The starting design was a nanobody directed at a DUF4398 domain-containing protein from Pseudomonas, set against a largely helical face of that target. All structures and binding outcomes here were computed, and none was measured.

Target sequence: MNIQRITSRARFSVGTLVIAAALSACAGAPIPDQQVSLSKDVVNRAVSAEAPQYAPLEMQAAQDKMFLIERALGEKNYPQARLLAEQIEVDANLAERKARTLK

Starting nanobody: EVQLVESGGGLVQPGGSLRLSCTTSTSLSNILYMGWYRQAPGKQRELVASILKDGKTNYADSMKGRFTISRDNARNTVFLEMNNLTTEDTAVYYCNAWVRQRSGIVLNYWGQGTQVTVSS

In silico complex, binder last:
Amino acid sequence: MNIQRITSRARFSVGTLVIAAALSACAGAPIPDQQVSLSKDVVNRAVSAEAPQYAPLEMQAAQDKMFLIERALGEKNYPQARLLAEQIEVDANLAERKARTLK
Amino acid sequence: EVQLVESGGGLVQPGGSLRLSCTTSTSLSNILYMGWYRQAPGKQRELVASILKDGKTNYADSMKGRFTISRDNARNTVFLEMNNLTTEDTAVYYCNAWVRQRSGIVLNYWGQGTQVTVSS
């Protein structure tokens, strides 16, 4: 009784957890419109703060990723587009802070 | 695609003056930042002057008082007036612009450069 119950519960429990995790992983990733819009705003703010002058490496990194976002969105690779948007925010925020400090 | 075209470079004697022009294929209202950069042989590219969309200007310390950046929005053109040139100003001068696209993406563009040679 316990062996059958343990085996059945273990198989169902493992199967249930795998199915639940797979369903969560298989849920369609949303279009990251807000994150992409925020990343554009952060870059815009960094440029307006003269970051191209004071933080050129960080601005180049942000621009390179903006090209990659366009490709990711066109390929409907929304997890990649979201990741790139988050990385752009890091680069552009750093660039803006450097520009404000070095002025 | 945005195009930047520099002109006005050339050969000038020390103490002379040149005015560089950078004409853009897009309205200057789309440009958040324009800069003039230069690169002498064997050196890294360096900022000369910049102008923001709101008209705020900035100059590298060594160019202050000799160089003036300005723009003409009607002609989509940014200028660099260079006075009291010395041989140390010899370089290729590049126009740079950070342009907001209709999508909201900001892209960086460079011109092909114009040679300025100051020789005694």

Residues are numbered sequentially along each chain, not by an antibody scheme. In CDR1, the binder's Leu32 rested on target Asn44 and Val47, and its Tyr33 on target Val47, Pro52 and Gln53. CDR2 was more polar: binder Ser50 and Asn58 hydrogen-bonded to target Gln53, which also touched framework Leu47, and binder Lys56 formed a salt bridge with target Glu50. CDR3 lay across the helices, with Trp98 against target Val47, Pro52, Met59 and Gln63, and Ile105 against target Lys40, Met66 and Glu70. Every replacement below was made in the binder.

## Step 1: Asn58→Val + Asn108→Tyr

Asn58 in CDR2 hydrogen-bonded to target Gln53 and Tyr54, while Asn108 in CDR3 lay against target Gln63 and made a backbone hydrogen bond with it. Predicted binding was weakened relative to the working design, and the pair was dropped. No reliable pose emerged. Valine cannot make side-chain hydrogen bonds and tyrosine needs much more room, so either could have been responsible.

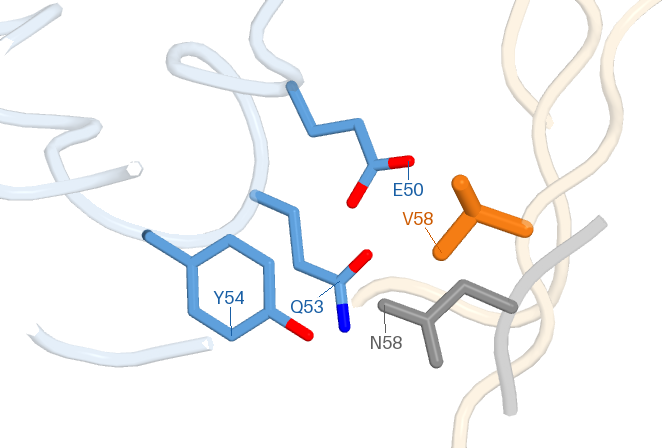
Asn58→Val beside target Glu50, Gln53 and Tyr54, with the old side chain in gray, the new one in orange and target residues in blue. Here and below, any dashes link polar atoms that lie close in one sampled model; the discussion ignores those that don't recur across predictions.

## Step 2: Leu32→Pro + Gly104→Tyr

Leu32 in CDR1 covered target Asn44 and Val47, and Gly104 in CDR3 only grazed target Lys40. With both replaced, the binder was predicted to bind worse, so neither was kept. Its placement was uncertain. Proline restricts the backbone, and losing glycine removes conformational freedom, so either loop may have been distorted.

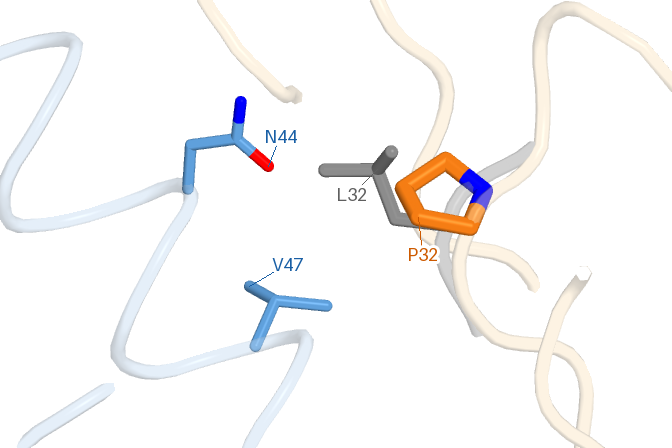
Leu32→Pro near target Asn44 and Val47, with the variant laid onto the earlier design's pose.

## Step 3: Ser50→Gln + Gly104→Phe

Ser50 in CDR2 hydrogen-bonded to target Gln53, and Gly104 sat at the edge of target Lys40. This variant was expected to bind more weakly than the working design and was set aside. Again the model settled on no convincing pose. Glutamine may have been too long for serine's bond, or a ring at 104 may have crowded the loop.

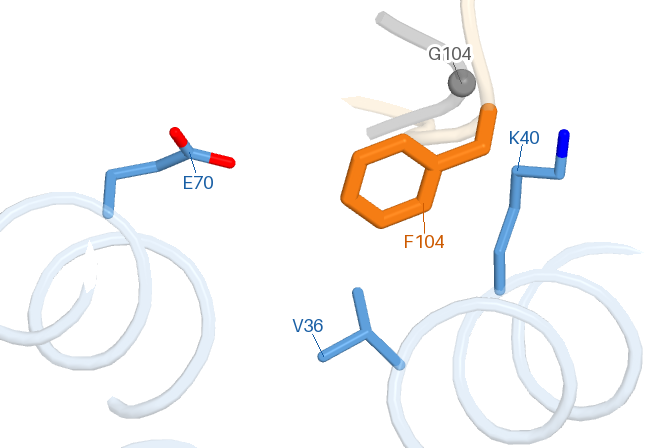
Gly104→Phe with target Val36, Lys40 and Glu70.

## Step 4: Leu32→Met + Asn58→Ile

Leu32 contacted target Asn44 and Val47, and Asn58 bonded to target Gln53 and Tyr54. The prediction was for weakened binding, leaving the starting design in place. There was no dependable pose to inspect. As in step 1, a branched hydrophobic residue had replaced a polar one at 58, a plausible cost, though the methionine could also have mattered.

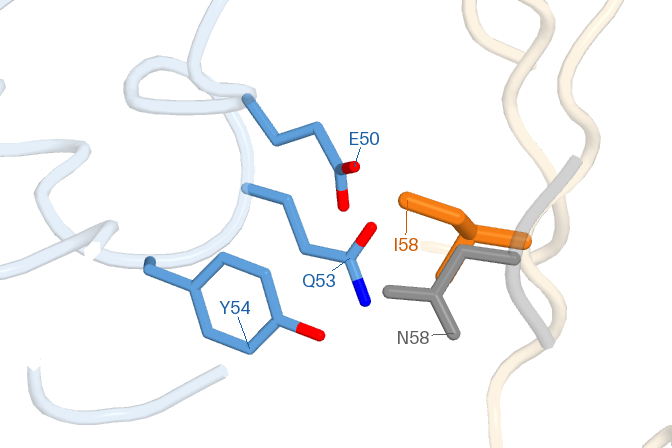
Asn58→Ile with target Glu50, Gln53 and Tyr54.

## Step 5: Arg100→Asn + Leu107→Ser

In CDR3, Arg100 brushed target Asn44, and Leu107 leaned on target Phe67. With these replacements the binder was predicted to bind about equally well, and the working design stayed as it was. Asn100 still only skimmed target Asn44, while Ser107 left Phe67 and lightly touched target Gln63. The leucine's hydrophobic contact therefore seemed dispensable, unless the other replacement offset its loss.

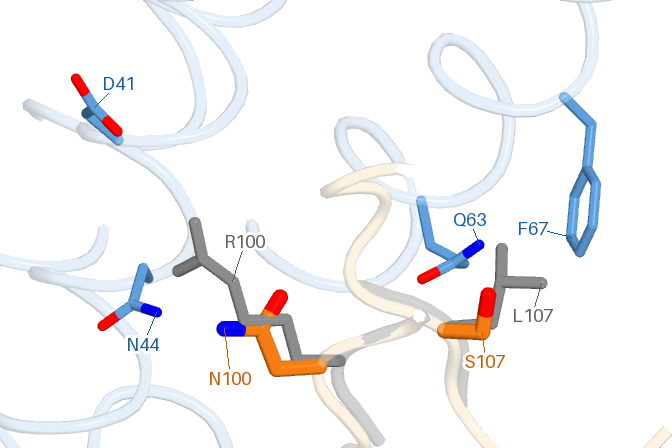
Leu107→Ser and Arg100→Asn with target Asp41, Asn44, Gln63 and Phe67.

## Step 6: Ile105→Phe + Val106→Ile

Ile105 lay on target Lys40, Met66 and Glu70, and its CDR3 neighbor Val106 on target Val43. The variant was expected to show far stronger binding, and it became the working design.

Phe105 kept the old contacts and reached target Ile69, while Ile106 extended to target Asn44. Hydrogen bonds also appeared from binder Arg100 to target Asn44 and from binder Ser103 to target Glu70. The larger hydrophobic side chains probably filled the helical surface more completely and settled the loop, although their shares could not be separated.

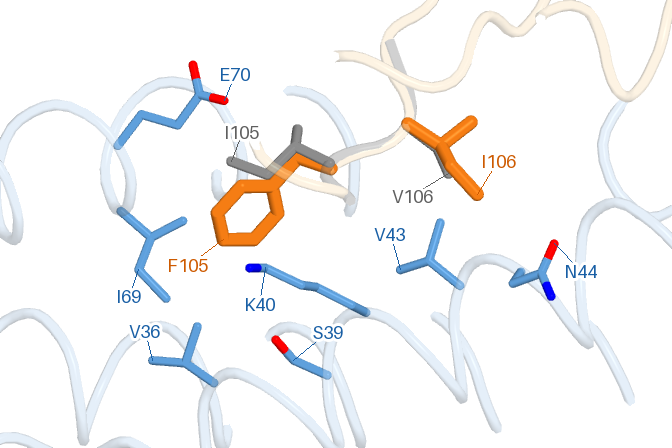
Ile105→Phe and Val106→Ile among target Val36, Ser39, Lys40, Val43, Asn44, Ile69 and Glu70.

## Step 7: Ser103→Gly

Ser103 in CDR3 had a backbone hydrogen bond with target Lys40 and also bonded to target Glu70. Computed binding was weakened relative to the working design, so serine stayed. Gly103 retained the Lys40 bond but lost the one to Glu70. That loss need not have been the cause, since a second glycine beside Gly104 could have made the loop too flexible.

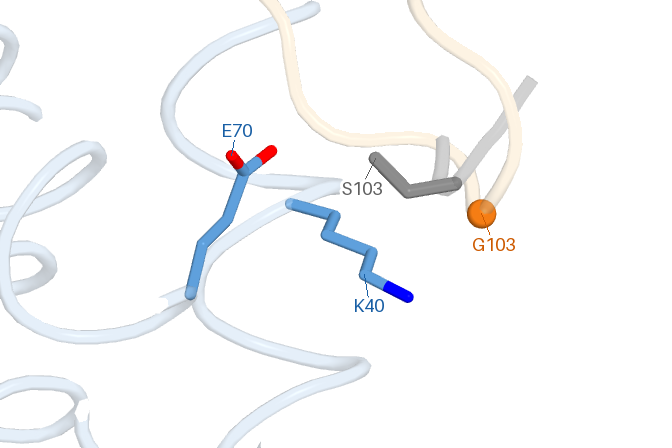
Ser103→Gly with target Lys40 and Glu70.

## Step 8: Leu52→Pro

Leu52 in CDR2 rested against Glu50 in a target loop. With proline there, the binder was predicted to bind worse, and the replacement was discarded. Pro52 still touched target Glu50, and new contacts joined binder Tyr33 to that glutamate and binder Leu107 to target Met66. However, binder Leu32 left target Asn44, and binder Asn58 lost its bond to target Tyr54. The rigid proline probably shifted CDR2 and disturbed its neighbors.

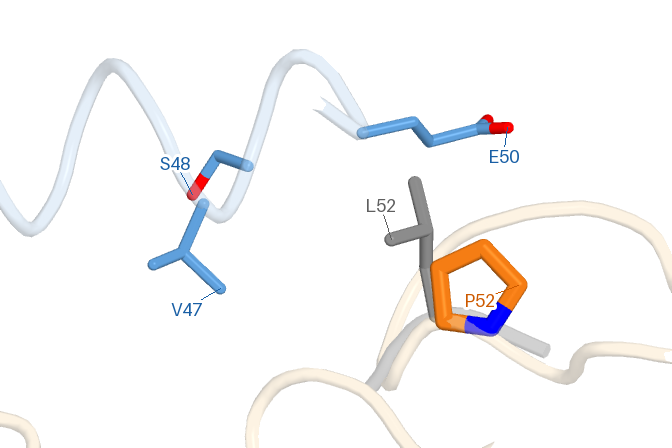
Leu52→Pro with target Val47, Ser48 and Glu50.

## Step 9: Leu32→Phe

Leu32 spanned target Asn44 and Val47, which lie about a helical turn apart. The phenylalanine variant was expected to bind more weakly and was not adopted. Phe32 touched only Asn44. Binder Leu107 gained target Met66, but binder Arg100 lost its bond to target Asn44 and binder Ile106 came off target Val43. Leucine's shape seemed to fit here better than a ring, consistent with the paired proline and methionine results.

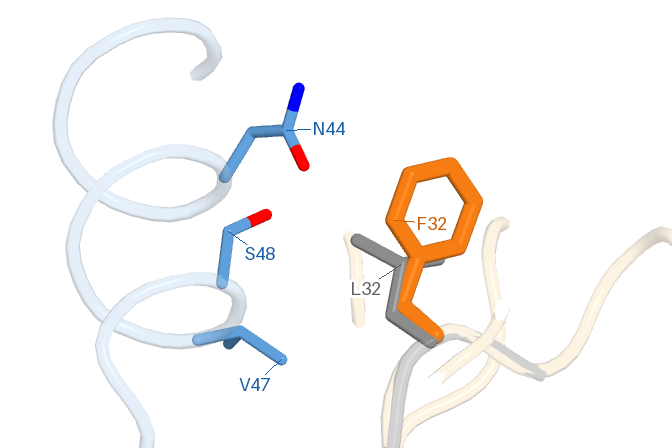
Leu32→Phe with target Asn44, Val47 and Ser48.

## Step 10: Met34→Val + Asn58→Ser

Met34 in CDR1 had no persistent target contact, while Asn58 now hydrogen-bonded to target Glu50, Gln53 and Tyr54. Predicted binding improved relative to the working design, and both replacements were carried forward.

Val34 also stayed clear of the target. Ser58 kept only the Glu50 bond, and binder Leu107 gained contact with target Gln63. The thinner bonding at 58 did not explain the gain. A smaller polar residue may have eased the fit, or valine may have altered the support beneath the loops.

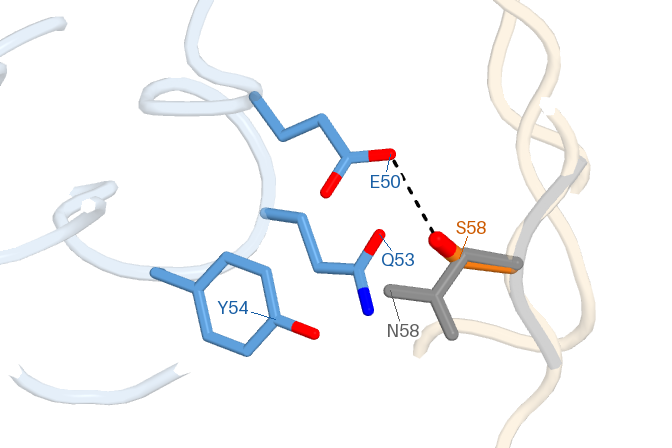
Asn58→Ser with target Glu50, Gln53 and Tyr54.

## Step 11: Ile31→Val

Ile31 in CDR1 made no lasting contact with the target. With valine in its place, the binder was predicted to bind better, and this became the working design. Val31 made no steady contact either, but binder Tyr33 gained a hydrogen bond to target Gln53, and binder Lys56 regained its salt bridge with target Glu50. The effect was presumably indirect, with the smaller side chain letting nearby loops sit more favorably.

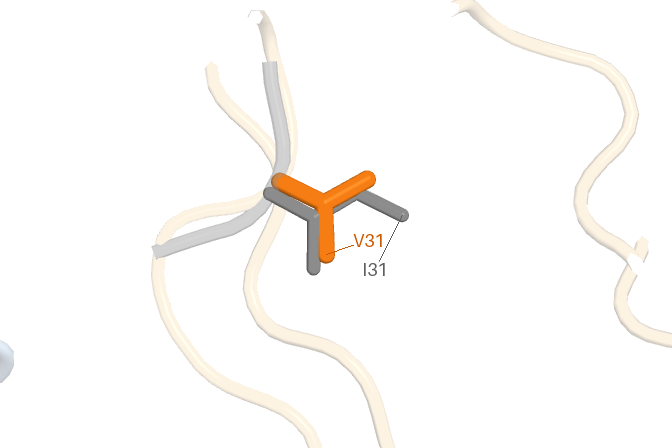
Ile31→Val, with no target residue close enough to be drawn.

## Step 12: Trp98→Tyr + Ile106→Ser

In CDR3, Trp98 lay over target Val47, Pro52 and Met59, and Ile106 over target Val43 and Asn44. This variant was expected to show far weaker binding and was rejected.

Tyr98 reached the same residues, while Ser106 traded its packing for a hydrogen bond to target Asn44, which binder Leu32 now touched. Hydrogen bonds were lost from binder Ser58, Arg100 and Asn108 to target Glu50, Asn44 and Gln63, respectively. The smaller ring and the polar serine probably buried less hydrophobic surface, though neither was tested alone.

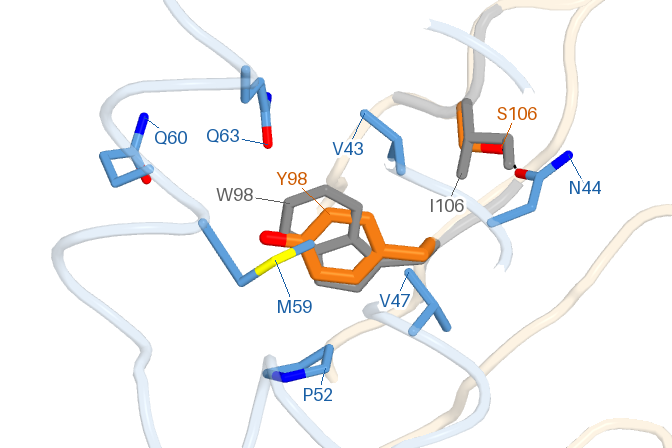
Trp98→Tyr and Ile106→Ser with target Val43, Asn44, Val47, Pro52, Met59, Gln60 and Gln63.

## Step 13: Phe105→Gly + Asn108→Thr

Phe105 was nestled among target Val36, Lys40, Ile69, Glu70 and Leu73, and Asn108 lay against target Gln63 and hydrogen-bonded to it. Modelled binding was greatly weakened, and the working design was retained. The variant could not be placed with confidence. Removing the ring would have emptied a largely hydrophobic patch, a likely cause, but threonine may also have disrupted the bonding to Gln63.

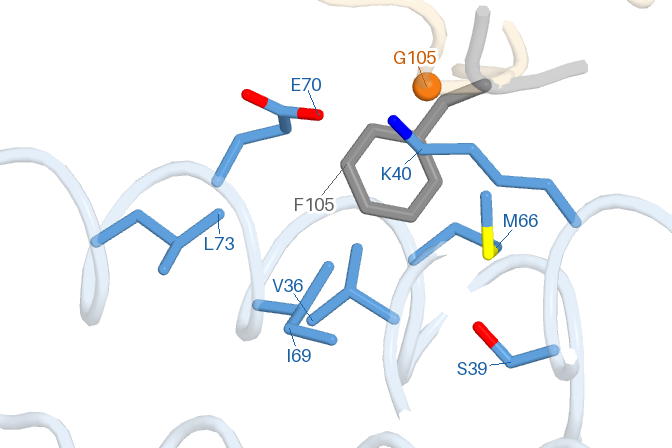
Phe105→Gly with target Val36, Ser39, Lys40, Met66, Ile69, Glu70 and Leu73.

## Step 14: Gln101→Leu + Leu107→Gly

In CDR3, Gln101 had no regular target partner, and Leu107 rested on target Gln63 and Phe67. With both replacements the binder was predicted to bind better, so they entered the working design.

Leu101 had no steady contact, and Gly107 only grazed target Gln63, which binder Trp98 now packed against. As in step 5, the leucine at 107 appeared unnecessary. Removing it may have let the loop settle, but the gain could equally have come from Leu101.

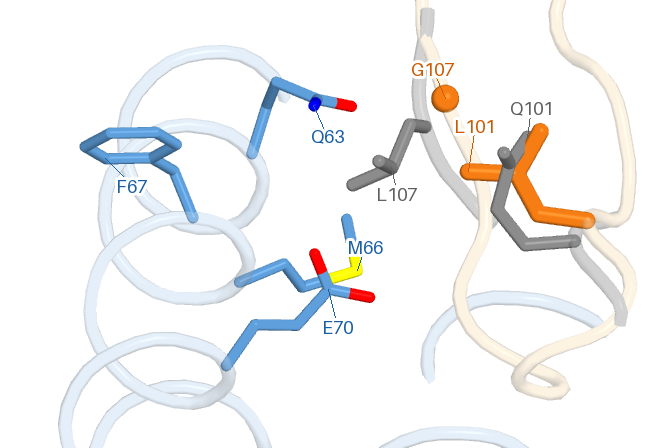
Leu107→Gly and Gln101→Leu with target Gln63, Met66, Phe67 and Glu70.

## Step 15: Trp98→Glu + Ile106→Tyr

Trp98 covered target Val47, Pro52, Met59 and Gln63, and Ile106 sat on target Val43 and Asn44. The variant was expected to bind far more weakly and was abandoned.

The binder adopted a different pose, with Glu98 near the like-charged target Glu70. Tyr106 contacted target Val43, Gln63 and Met66 and made a backbone hydrogen bond with target Asn44. Exchanging a broad aromatic surface for a charge probably removed an anchor, although tyrosine's bulk may also have forced the move.

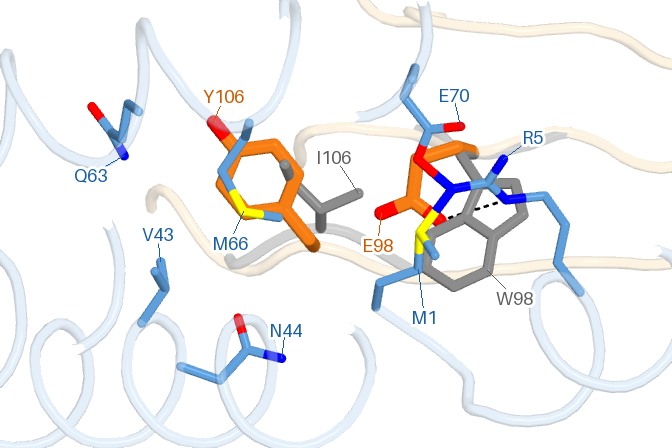
Ile106→Tyr and Trp98→Glu with target Met1, Arg5, Val43, Asn44, Gln63, Met66 and Glu70, the old binder laid onto the new pose.

## Step 16: Ser103→Arg

Ser103 still had its backbone bond with target Lys40 and its bond to target Glu70. Predicted binding was essentially unchanged relative to the working design, which kept serine. Arg103 preserved the backbone bond but formed no salt bridge with Glu70, and binder Phe105 lost touch with target Val36. Since glycine and arginine both gave up the Glu70 bond, the setback in step 7 more likely reflected glycine's flexibility.

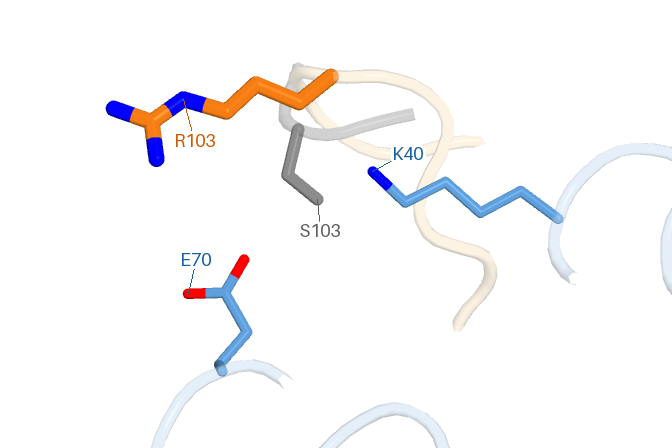
Ser103→Arg with target Lys40 and Glu70.

## Step 17: Ser58→Lys + Gly104→Gln

Ser58 hydrogen-bonded to target Glu50, and Gly104 made glancing contact with target Lys40. With these replacements the binder was predicted to bind far worse, and they were not kept.

Lys58 lay on target Gln53 and Tyr54 without pairing with Glu50, and Gln104 just reached target Asn44. Binder Tyr33 lost its packing on target Val47 and its bond to Gln53, and binder Leu52 left target Ser48. Either longer side chain may have pushed the binder out of register.

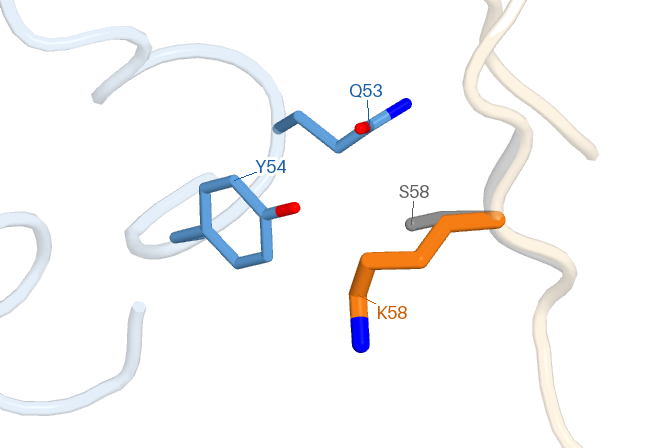
Ser58→Lys with target Gln53 and Tyr54, the old binder laid onto the new pose.

## The resulting design

The best design was the one reached in step 14, carrying Ile31→Val + Met34→Val + Asn58→Ser + Gln101→Leu + Ile105→Phe + Val106→Ile + Leu107→Gly. It was predicted to bind far better than the start, with a confidently modelled interface.

Final nanobody: EVQLVESGGGLVQPGGSLRLSCTTSTSLSNVLYVGWYRQAPGKQRELVASILKDGKTSYADSMKGRFTISRDNARNTVFLEMNNLTTEDTAVYYCNAWVRLRSGFIGNYWGQGTQVTVSS

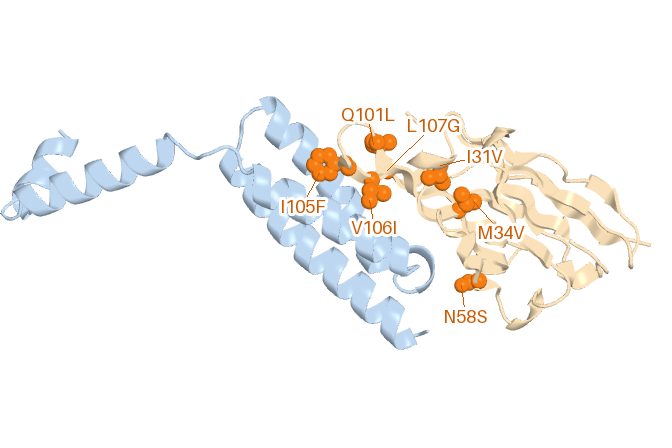
The whole final complex, with the target in pale blue, the binder in pale orange and side chains that differ from the start as orange spheres.

## What this target wants

The predictions favored a hydrophobic CDR3 core. Binder Trp98 covered target Val47, Pro52, Met59 and Gln63, Phe105 filled the patch formed by target Val36, Lys40, Met66, Ile69, Glu70 and Leu73, and Ile106 lay on target Val43 and Asn44. Variants that stripped hydrophobic bulk from this core fared far worse, though always with two replacements at once.

Beside the core, the models favored leucine at binder positions 32 and 52, with Tyr33 over target Val47, Pro52 and Gln53. Polar partners lined the rim: binder Ser50 for target Gln53, Lys56 and a small Ser58 for target Glu50, and Asn108 for target Gln63. Binder position 103 kept its backbone bond with target Lys40 and accepted serine or arginine. Position 107 needed no large side chain, and valine at 31 helped without steadily touching the target.

The predictions argued most directly against phenylalanine at binder position 32, proline at 52 and glycine at 103. On evidence from paired replacements only, they also discouraged hydrophobic or long side chains at 58 and bulky ones in place of Gly104.